# Mutational analysis of an antibody Fv designed against an Enterococcaceae excisionase

The target was an excisionase from Enterococcaceae, or possibly one domain of it: MTEKIALAETIKLPQLSMPKDEAIKYFGFEGHESTFQRLLAEFKVHPDFKSGYRAPTYKIVLININLFDQFLDWKDKNKFK

The starting antibody Fv comprised these heavy and light variable domains: VH: QVQLVQSGAEVKKPGSSVKVSCKASGGIFKLLNISWVRQAPGQGLEWMGWIFALNGRTNYAQKFQGRVIITADESSNTAYMELNSLKSEDTAVYYCAKLKRIGFSERSLGPYLLLEIWGQGTMVTVSS VL: DIVLTQTPLSLPVSLGDQASISCRSSQSLLSDDGNNYLHWYLQKPGQSPKLLIYKASNRASGVPDRFSGSGSGTDFTLKISRVEAEDLGVYFCSQSYNPSSLTFGAGTKLELK

Folding the sequences together gives this model.
């Protein structure tokens, strides 16, 4: 039940995605591209968020906006400062 | 391009609640971060919190945590701010504003924010 | 909280004057990315605030080039090279260096002598 609901929500939410270059601008990473790349590398392999990363071609990387927003929020709350 | 239109003025008694609406047009509502800021008469501006319309995730200023509820309704392209347990010092003009993320803080692991476009304001008067 | 202190609180001018408004922050607003997260707004009577300058020196869309912002760290200045009647109102500085506590200066009222 819970797993099916989470999957359905994840599938519905990945439909709103941006190309990587647009995501950099939208999430405020202009001038922070190396930081964005480090966060993206973690995002694309994270068991809870990796479905938000799609690379259908070598030139196109699509980032699910909802999942990346939640990933950044998760990082903030778990940064252990 | 994005326009924000707020609900009309309200007069409230102490102890009651107020819910102010903010209707957005001219953009993709789900991609908006909508912030709330208030301005008491003759006073400065106070940030209250914001919501990401896509997923309902909120961030509240510590002063208002527990009293403010910010929501978004995609079907009407409208964000709401509800302030509970009103006191006379809550008399203010309440603004909604579209936030833009204009940078990233590695120290806080969060965005730097800009109040880019503002609604017209809603006067809320709390008096006995 | 980061305190922003504006001076002067009232600035009487004649049309065509140069005007200069100061904003001093209780701590540095310069991020390790090289940006200062200090912004300027104009609130005309009966209106909401409108963005003029963001990140200390960048003019918002549609803002005339007679407005300029400068400064770094704790000291920031907004200048108007030739004041026009439409420029009258209250100017606020604002910081977003602390993402958990956005704060504003008390305002500077630009008014005719």
């Amino acid at each position: 039940m819970t797993e099916k609901i989470a999957l359905a929500e994840t599938i519905k939410l990945p439909q709103l995605s941006m190309p990587k270059d647009e995501a950099i601008k939208y999430f405020g990473f202009e001038g922070h591209e190396s930081t964005f790349q480090r966060l993206l590398a973690e995002f694309k392999v994270h068991p809870d968020f990796k479905s938000g990363y799609r690379a259908p071609t070598y030139k196109i990387v699509l980032i699910n906006i909802n999942l990346f927003d939640q990933f950044l929020d998760w990082k903030d709350k778990n940064k252990f400062k | 391009q994005v326009q924000l239109v707020q609900s009309g003025a309200e007069v409230k008694k102490p102890g009651s609640s107020v819910k102010v609406s903010c209707k957005a047009s001219g953009g993709i509502f789900k991609l908006l971060n909508i912030s709330w800021v208030r301005q008491a008469p003759g006073q400065g501006l106070e940030w209250m919190g914001w919501i990401f319309a896509l997923n309902g995730r909120t961030n509240y200023a510590q002063k208002f945590q527990g009293r403010v509820i910010i929501t978004a309704d995609e079907s009407s392209n409208t964000a709401y701010m509800e302030l509970n347990s009103l006191k006379s010092e809550d008399t203010a003009v309440y603004y909604c504003a579209k936030l833009k993320r204009i940078g990233f803080s590695e120290r806080s692991l969060g965005p730097y924010l800009l109040l880019e476009i503002w609604g017209q304001g809603t006067m809320v008067t709390v008096s006995s | 909280d980061i305190v922003l202190t504006q001076t002067p609180l009232s600035l009487p001018v004649s049309l065509g004057d140069q005007a200069s408004i100061s904003c001093r922050s209780s701590q540095s607003l310069l991020s390790d990315d090289g940006n200062n997260y200090l912004h300027w707004y104009l609130q005309k009577p009966g209106q909401s605030p409108k963005l003029l300058i963001y990140k200390a020196s960048n003019r918002a869309s549609g803002v005339p080039d007679r407005f300029s912002g400068s400064g770094s760290g704790t000291d920031f200045t907004l200048k108007i090279s030739r004041v026009e009647a439409e420029d009258l109102g209250v100017y606020f500085c604002s910081q977003s260096y602390n993402p958990s506590s956005l704060t504003f200066g008390a305002g500077t009222k630009l008014e005719l002598k």

Numbering is sequential along each chain and follows no antibody scheme. Antibody residues are labelled heavy or light, and all others belong to the target.

The site combined hydrophobic surfaces, around Leu16, Tyr26 and Ile65 and around Phe29 and Leu39, with an acidic helical face bearing Asp69, Asp73 and Asp76. The heavy chain supplied nearly all the starting contacts, while light Asp33 reached His32. Each step was compared with the current lead, the best design up to that point. All structures and changes in binding were computed, and none was measured.

## Step 1. Heavy N55L and F104M

Heavy Asn55 hydrogen-bonded to Asn66 and Asp69, while heavy Phe104 lay against Phe29, Thr35 and Leu39 and paired its backbone with Gly28. The binder with N55L and F104M was predicted to fall far short of the starting design. It could not be placed reliably on the target, but the loss of a polar amide and an aromatic ring offered a plausible explanation.

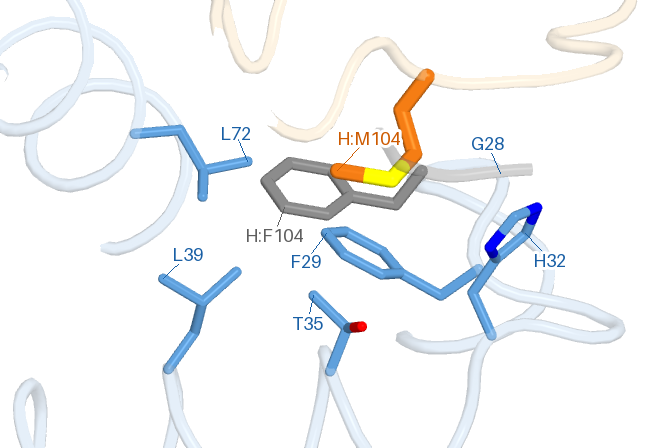
Heavy F104M is shown with the old side chain in gray, the new one in orange, and target residues including Phe29, Thr35 and Leu39 in blue. Dashes in these pictures mark polar contacts in a single prediction; only those that persist from model to model count as bonds in the text.

## Step 2. Heavy S105D, P111F and L113E with light S31A

None of the replaced residues touched the target consistently. Once these mutations were in the sequence, predicted affinity was lower. No dependable binding geometry emerged, and the contacts did not explain the decline, although the shape of CDR-H3 may have changed.

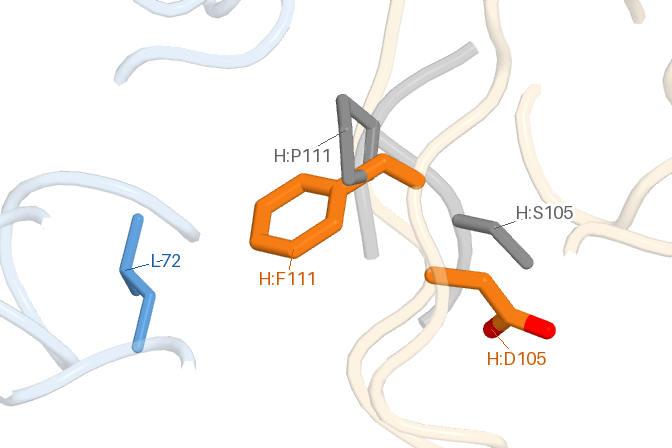
Heavy P111F and S105D are shown with target Leu72.

## Step 3. Heavy L31P, F52Y, R101L and S108G

Heavy Leu31 and Phe52 both contacted Tyr26 and Ile65, heavy Arg101 formed a salt bridge with Asp69, and the heavy Ser108 backbone bonded to Lys79. In predicted binding, these mutations made the variant far inferior to the current lead. Its placement was uncertain. Leucine could not preserve the salt bridge, and proline may have distorted CDR-H1.

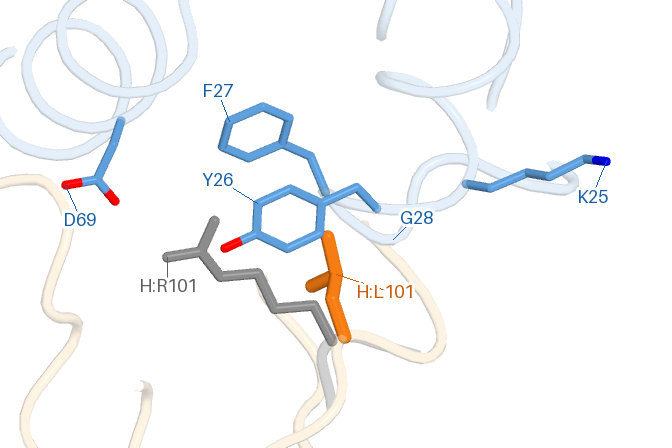
Heavy R101L is overlaid on the earlier design's pose, near target Tyr26, Phe27 and Asp69.

## Step 4. Heavy K100Q, F104Y and Y112R with light N98L

Of the replaced residues, only heavy Phe104 had persistent contacts, with Gly28, Phe29, Thr35 and Leu39. With these mutations made, the current lead was expected to be outperformed, and all four were carried forward.

Heavy Tyr104 lay against Phe29, Leu39 and Leu72 and hydrogen-bonded to Asp76, while the other new residues made no lasting contact. Tyrosine plausibly suited a hydrophobic patch with an acidic edge, since it keeps the ring and adds a hydroxyl. Its contribution could not, however, be separated from indirect effects of the other mutations.

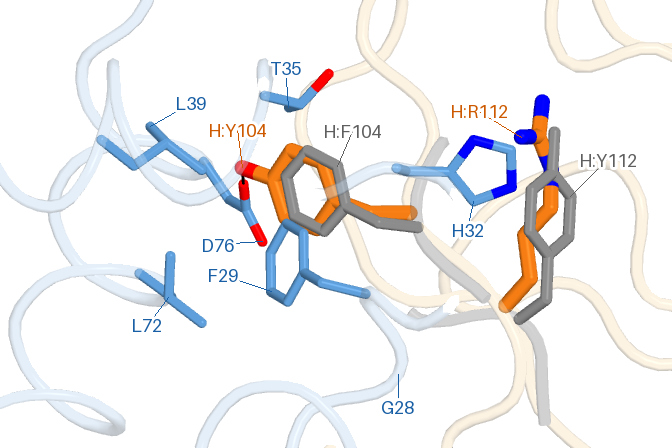
Heavy F104Y and Y112R are shown with target Phe29, Leu39, Leu72 and Asp76.

## Step 5. Heavy N33I and L109G

Heavy Asn33 only grazed Tyr26, and heavy Leu109 rested against Asp76 and Lys79. The computed effect of N33I and L109G was improved target engagement, and both became part of the current lead.

Heavy Ile33 had no persistent contact, and heavy Gly109 merely brushed Asp76 and Lys79. Elsewhere, heavy Arg101 gained packing and a hydrogen bond with Tyr26, while heavy Phe52 lost Ile65. Removing a hydrophobic side chain from charged surroundings may have let CDR-H3 settle better, though either mutation could have been responsible.

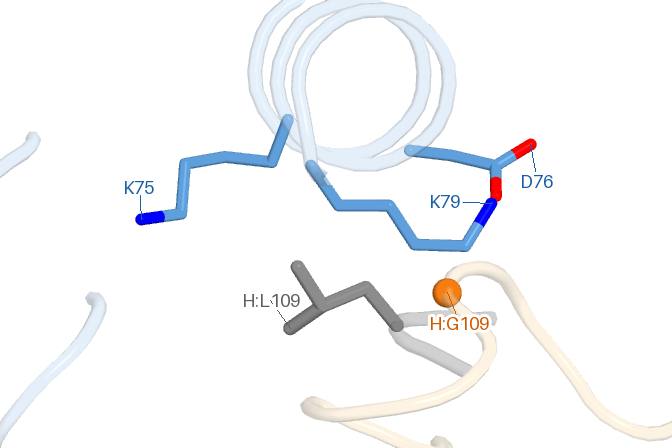
Heavy L109G is shown beside target Lys75, Asp76 and Lys79.

## Step 6. Heavy E106A and G110T

Heavy Glu106 touched Thr35 and formed a salt bridge with Arg38, and the heavy Gly110 backbone bonded to Asp76. The binder with E106A and G110T was predicted to underperform the current lead.

Heavy Ala106 reached Arg38 through a backbone hydrogen bond, and heavy Thr110 packed against and bonded to Asp76. These contacts apparently failed to offset the lost salt bridge, the lost backbone bond between heavy Gly103 and target Gly28, and reduced packing at Pro14 and Ile65.

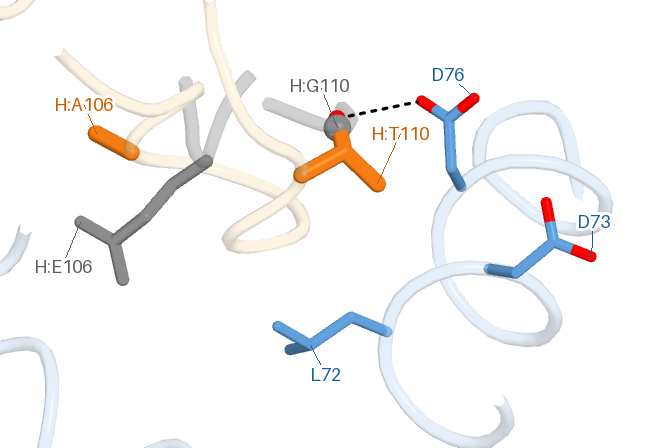
Heavy E106A and G110T are shown with target Leu72, Asp73 and Asp76, with the old binder overlaid on the new pose.

## Step 7. Heavy L31F, L54M, R57T and Y104L

Heavy Leu31 and Leu54 both met Ile65, heavy Arg57 formed salt bridges with Asp69 and Asp73, and heavy Tyr104 covered Phe29, Leu39 and Leu72. With all four mutations in the sequence, predicted affinity was much lower. No reliable complex was obtained. Reshaping both hydrophobic contacts while removing a complementary charge was probably too disruptive.

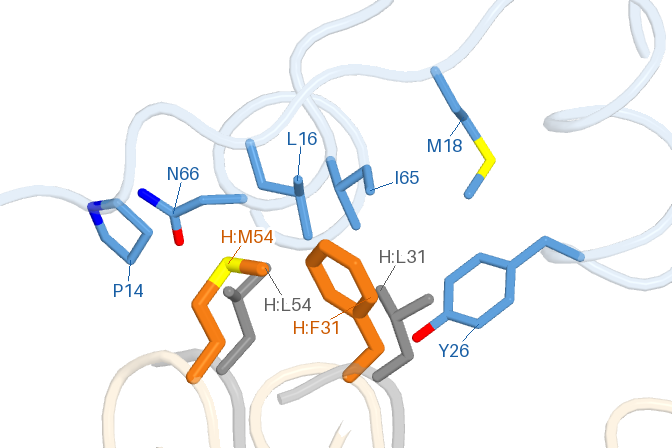
Heavy L31F and L54M are overlaid on the earlier pose, near target Pro14, Leu16, Tyr26 and Ile65.

## Step 8. Heavy N55Q, R101I and G109K with light N35S

Heavy Asn55 and Arg101 both engaged Asp69, whereas heavy Gly109 skimmed Asp76 and Lys79 and light Asn35 skimmed His32. As modelled, the mutations made this binder far inferior to the current lead, and its orientation was unresolved. Isoleucine removed a charge facing Asp69, and the longer glutamine may have misplaced its amide.

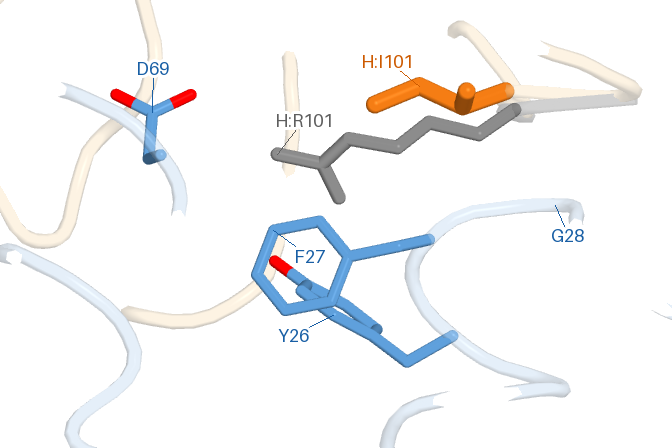
Heavy R101I is overlaid on the earlier pose, near target Tyr26, Phe27 and Asp69.

## Step 9. Heavy L54F and E106P

Heavy Leu54 sat against Pro14, Ile65 and Asn66, and heavy Glu106 engaged Thr35 and Arg38. With L54F and E106P introduced, the current lead was predicted to remain much the better binder.

Heavy Phe54 kept the leucine's contacts and added Leu16, but heavy Leu31 lost that same residue. Heavy Pro106 only grazed Lys79. The larger ring thus seemed to redistribute packing, while proline removed the salt bridge and may have constrained the loop.

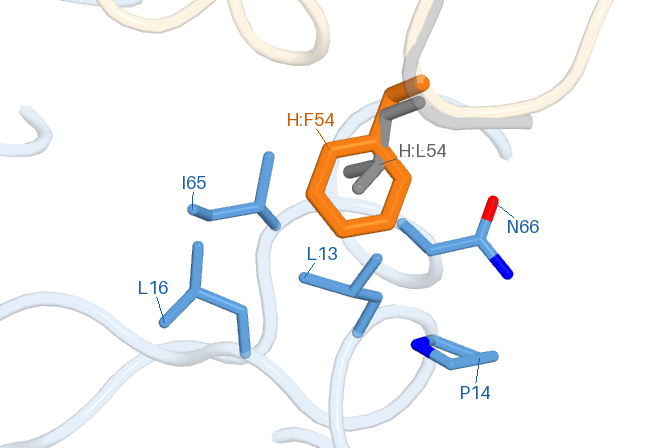
Heavy L54F is shown with target Pro14, Leu16, Ile65 and Asn66.

## Step 10. Heavy F52Y and G109R

Heavy Phe52 lay against Tyr26 and Asp69, and heavy Gly109 made marginal contact with Asp76 and Lys79. The computed effect of F52Y and G109R was sharply reduced engagement relative to the current lead. No trustworthy geometry was available, but both mutations added bulk, perhaps where there was little room.

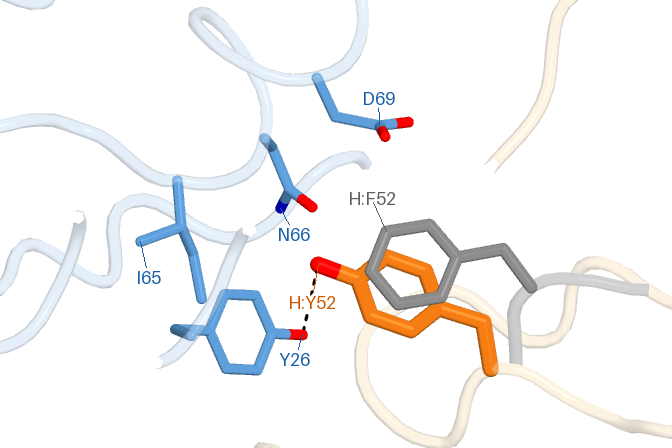
Heavy F52Y is shown with target Tyr26, Ile65 and Asp69.

## Step 11. Heavy L31F and G103E

Heavy Leu31 nestled among Leu16, Tyr26 and Ile65, and heavy Gly103 shared a backbone hydrogen bond with Gly28. The binder with L31F and G103E was predicted to trail the current lead by a wide margin. Its contacts could not be assigned. Phenylalanine may have crowded the patch, and glutamate may have hindered the close approach of the backbones.

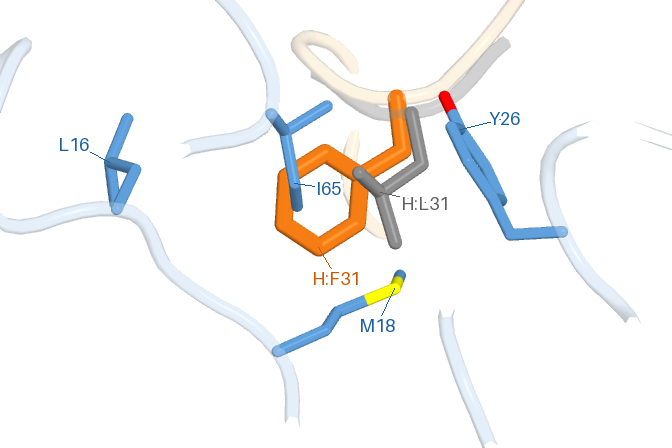
Heavy L31F is shown with target Leu16, Met18, Tyr26 and Ile65.

## Step 12. Heavy L54I and Y104P

Heavy Leu54 contacted Pro14, Ile65 and Asn66, while heavy Tyr104 contacted Phe29, Leu39 and Leu72. Once L54I and Y104P were present, predicted affinity fell steeply, and no binding mode was well supported. Proline removed the aromatic surface, and isoleucine, which branches nearer the backbone, may have fitted less well than leucine.

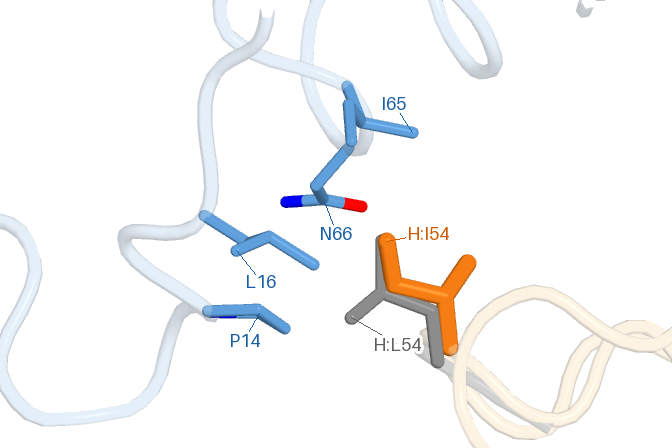
Heavy L54I is overlaid on the earlier pose, near target Pro14, Ile65 and Asn66.

## Step 13. Heavy N55H and S108W

Heavy Asn55 bonded to Asn66 and Asp69, and the heavy Ser108 backbone bonded to Lys79. In predicted binding, N55H and S108W left the variant far inferior to the current lead. Its position was uncertain, but both rings may have been too large to preserve the original hydrogen-bond geometry.

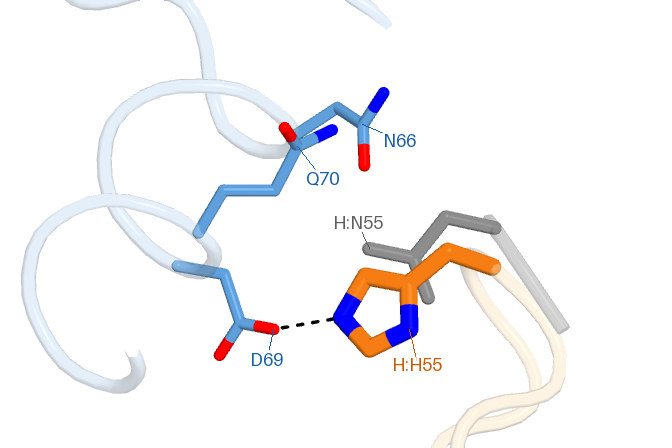
Heavy N55H is shown with target Asn66, Asp69 and Gln70.

## Step 14. Heavy L31Y and R101K

Heavy Leu31 touched Leu16, Tyr26 and Ile65, and heavy Arg101 engaged Tyr26, Phe27 and Asp69. With L31Y and R101K made, the current lead was expected to remain by far the stronger binder. The variant could not be positioned reliably. Lysine kept the charge but lacked arginine's flat, hydrogen-bonding guanidinium group, and tyrosine may have been too bulky for the leucine's place.

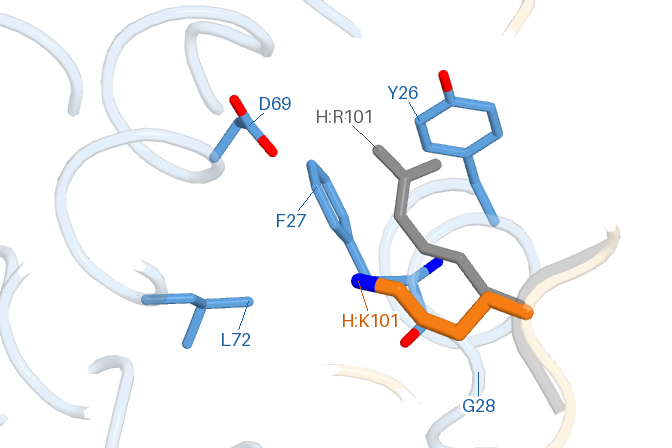
Heavy R101K is overlaid on the earlier pose, near target Tyr26, Phe27 and Asp69.

## Step 15. Heavy N55R and Y104F

Heavy Asn55 bridged Asn66 and Asp69, and heavy Tyr104 rested on Phe29, Leu39 and Leu72. The modelled effect of N55R and Y104F was much weaker engagement than in the current lead.

Heavy Arg55 formed a salt bridge with Asp69 and touched Gln70 but did not bond to Asn66, while heavy Phe104 lacked the Leu39 contact. Heavy Phe52, heavy Arg57 and light Asp33 also lost packing against Tyr26, Asp73 and His32, respectively. The new salt bridge may therefore have come at the expense of the wider fit.

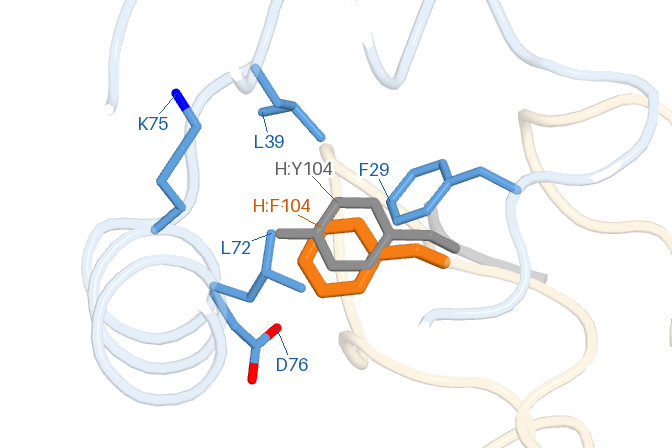
Heavy Y104F is shown with target Phe29, Leu39, Leu72 and Asp76.

## Step 16. Heavy L54I and G109Y

Heavy Leu54 met Pro14, Ile65 and Asn66, while heavy Gly109 scarcely reached Asp76 and Lys79. The binder with L54I and G109Y was predicted to underperform the current lead severely.

Heavy Ile54 exchanged Pro14 for Leu16, and heavy Tyr109 lay against Leu39, Lys75, Asp76 and Lys79. CDR-H3 gained further contacts with Tyr26, His32 and Lys79. However, heavy Arg101 lost its Asp69 salt bridge, heavy Leu31 lost Ile65, and heavy Phe52 lost Tyr26. These central interactions appeared to matter more than the added ones.

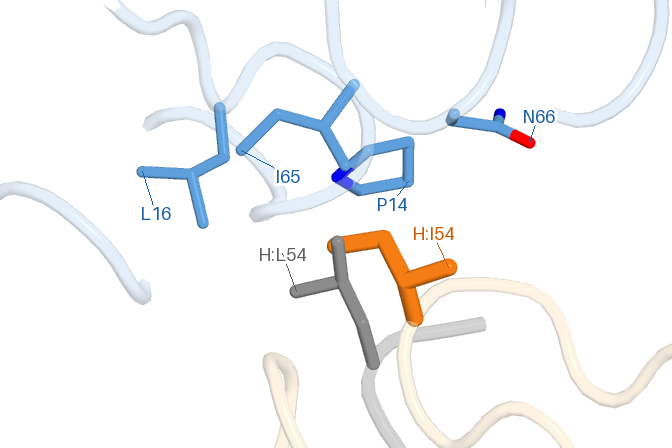
Heavy L54I is shown with target Pro14, Leu16, Ile65 and Asn66.

## Step 17. Heavy L54D, Y104L and R107K with light D33G

Heavy Leu54 and Tyr104 occupied the two hydrophobic patches, light Asp33 touched His32, and heavy Arg107 had no persistent partner. With these mutations in place, predicted affinity was far below that of the current lead. No credible complex emerged. A carboxylate beside Pro14 and Ile65 was probably unfavorable, as was losing the ring against Phe29.

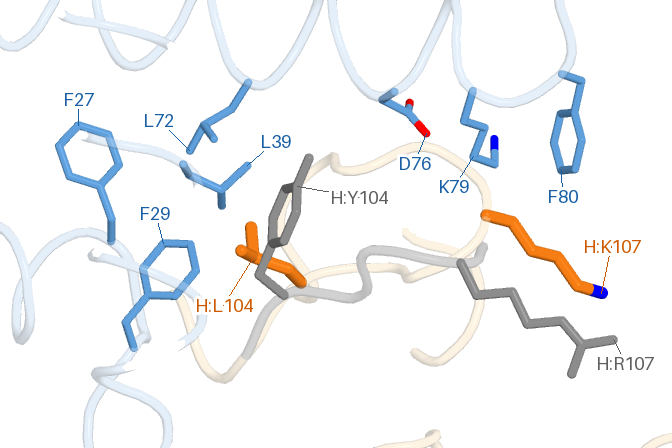
Heavy Y104L and R107K are overlaid on the earlier pose, near target Phe29, Leu39, Leu72 and Lys79.

## Step 18. Heavy L54P and Y104D

Heavy Leu54 covered Pro14, Ile65 and Asn66, and heavy Tyr104 covered Phe29, Leu39 and Leu72. In computed binding, L54P and Y104D made the variant far inferior to the current lead. Its geometry was undetermined, but proline may have bent CDR-H2, and burying aspartate among hydrophobic residues would be costly.

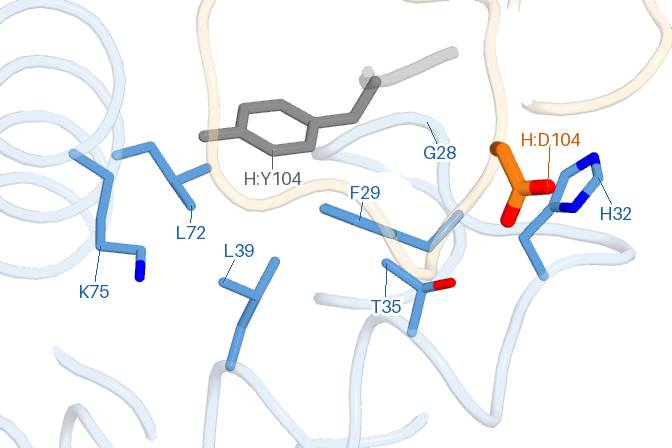
Heavy Y104D is overlaid on the earlier pose, near target Phe29, Leu39 and Leu72.

## The final design and the preferences of the target

The best design overall came from step 5: VH: QVQLVQSGAEVKKPGSSVKVSCKASGGIFKLLIISWVRQAPGQGLEWMGWIFALNGRTNYAQKFQGRVIITADESSNTAYMELNSLKSEDTAVYYCAKLQRIGYSERSGGPRLLLEIWGQGTMVTVSS VL: DIVLTQTPLSLPVSLGDQASISCRSSQSLLSDDGNNYLHWYLQKPGQSPKLLIYKASNRASGVPDRFSGSGSGTDFTLKISRVEAEDLGVYFCSQSYLPSSLTFGAGTKLELK

It carried heavy N33I, K100Q, F104Y, L109G and Y112R together with light N98L. It was predicted to bind far better than the starting Fv, and its interface was modelled with moderate confidence.

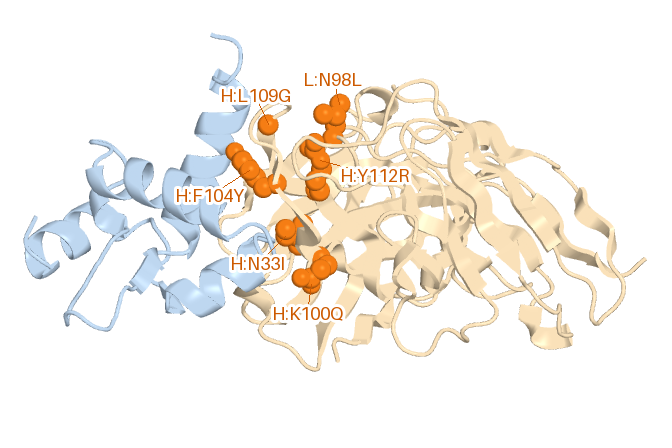
The whole final complex is shown with the target in pale blue, the binder in pale orange, and side chains that differ from the start as orange spheres.

Because every step combined mutations, preferences at single positions remained inferences. On the hydrophobic surfaces, the predictions favored leucines at heavy 31 and 54 around Ile65, phenylalanine at heavy 52 against Tyr26, and an aromatic ring at heavy 104, preferably tyrosine, against Phe29, Leu39 and Leu72.

Among polar contacts, they favored arginines at heavy 57 and 101 facing the acidic helix, a compact asparagine at heavy 55 for Asn66 and Asp69, and glutamate at heavy 106 opposite Arg38, with light Asp33 beside His32. Small residues suited the intervening parts of CDR-H3, where heavy Gly103, Ser108 and Gly110 bonded through their backbones and glycine was favored at heavy 109.

The predictions disfavored variants that enlarged these small residues, put aromatic rings in place of the two leucines, introduced proline or aspartate at hydrophobic contacts, or removed salt bridges. New contacts did not improve predicted binding when the established salt bridges and central packing were weakened along with them.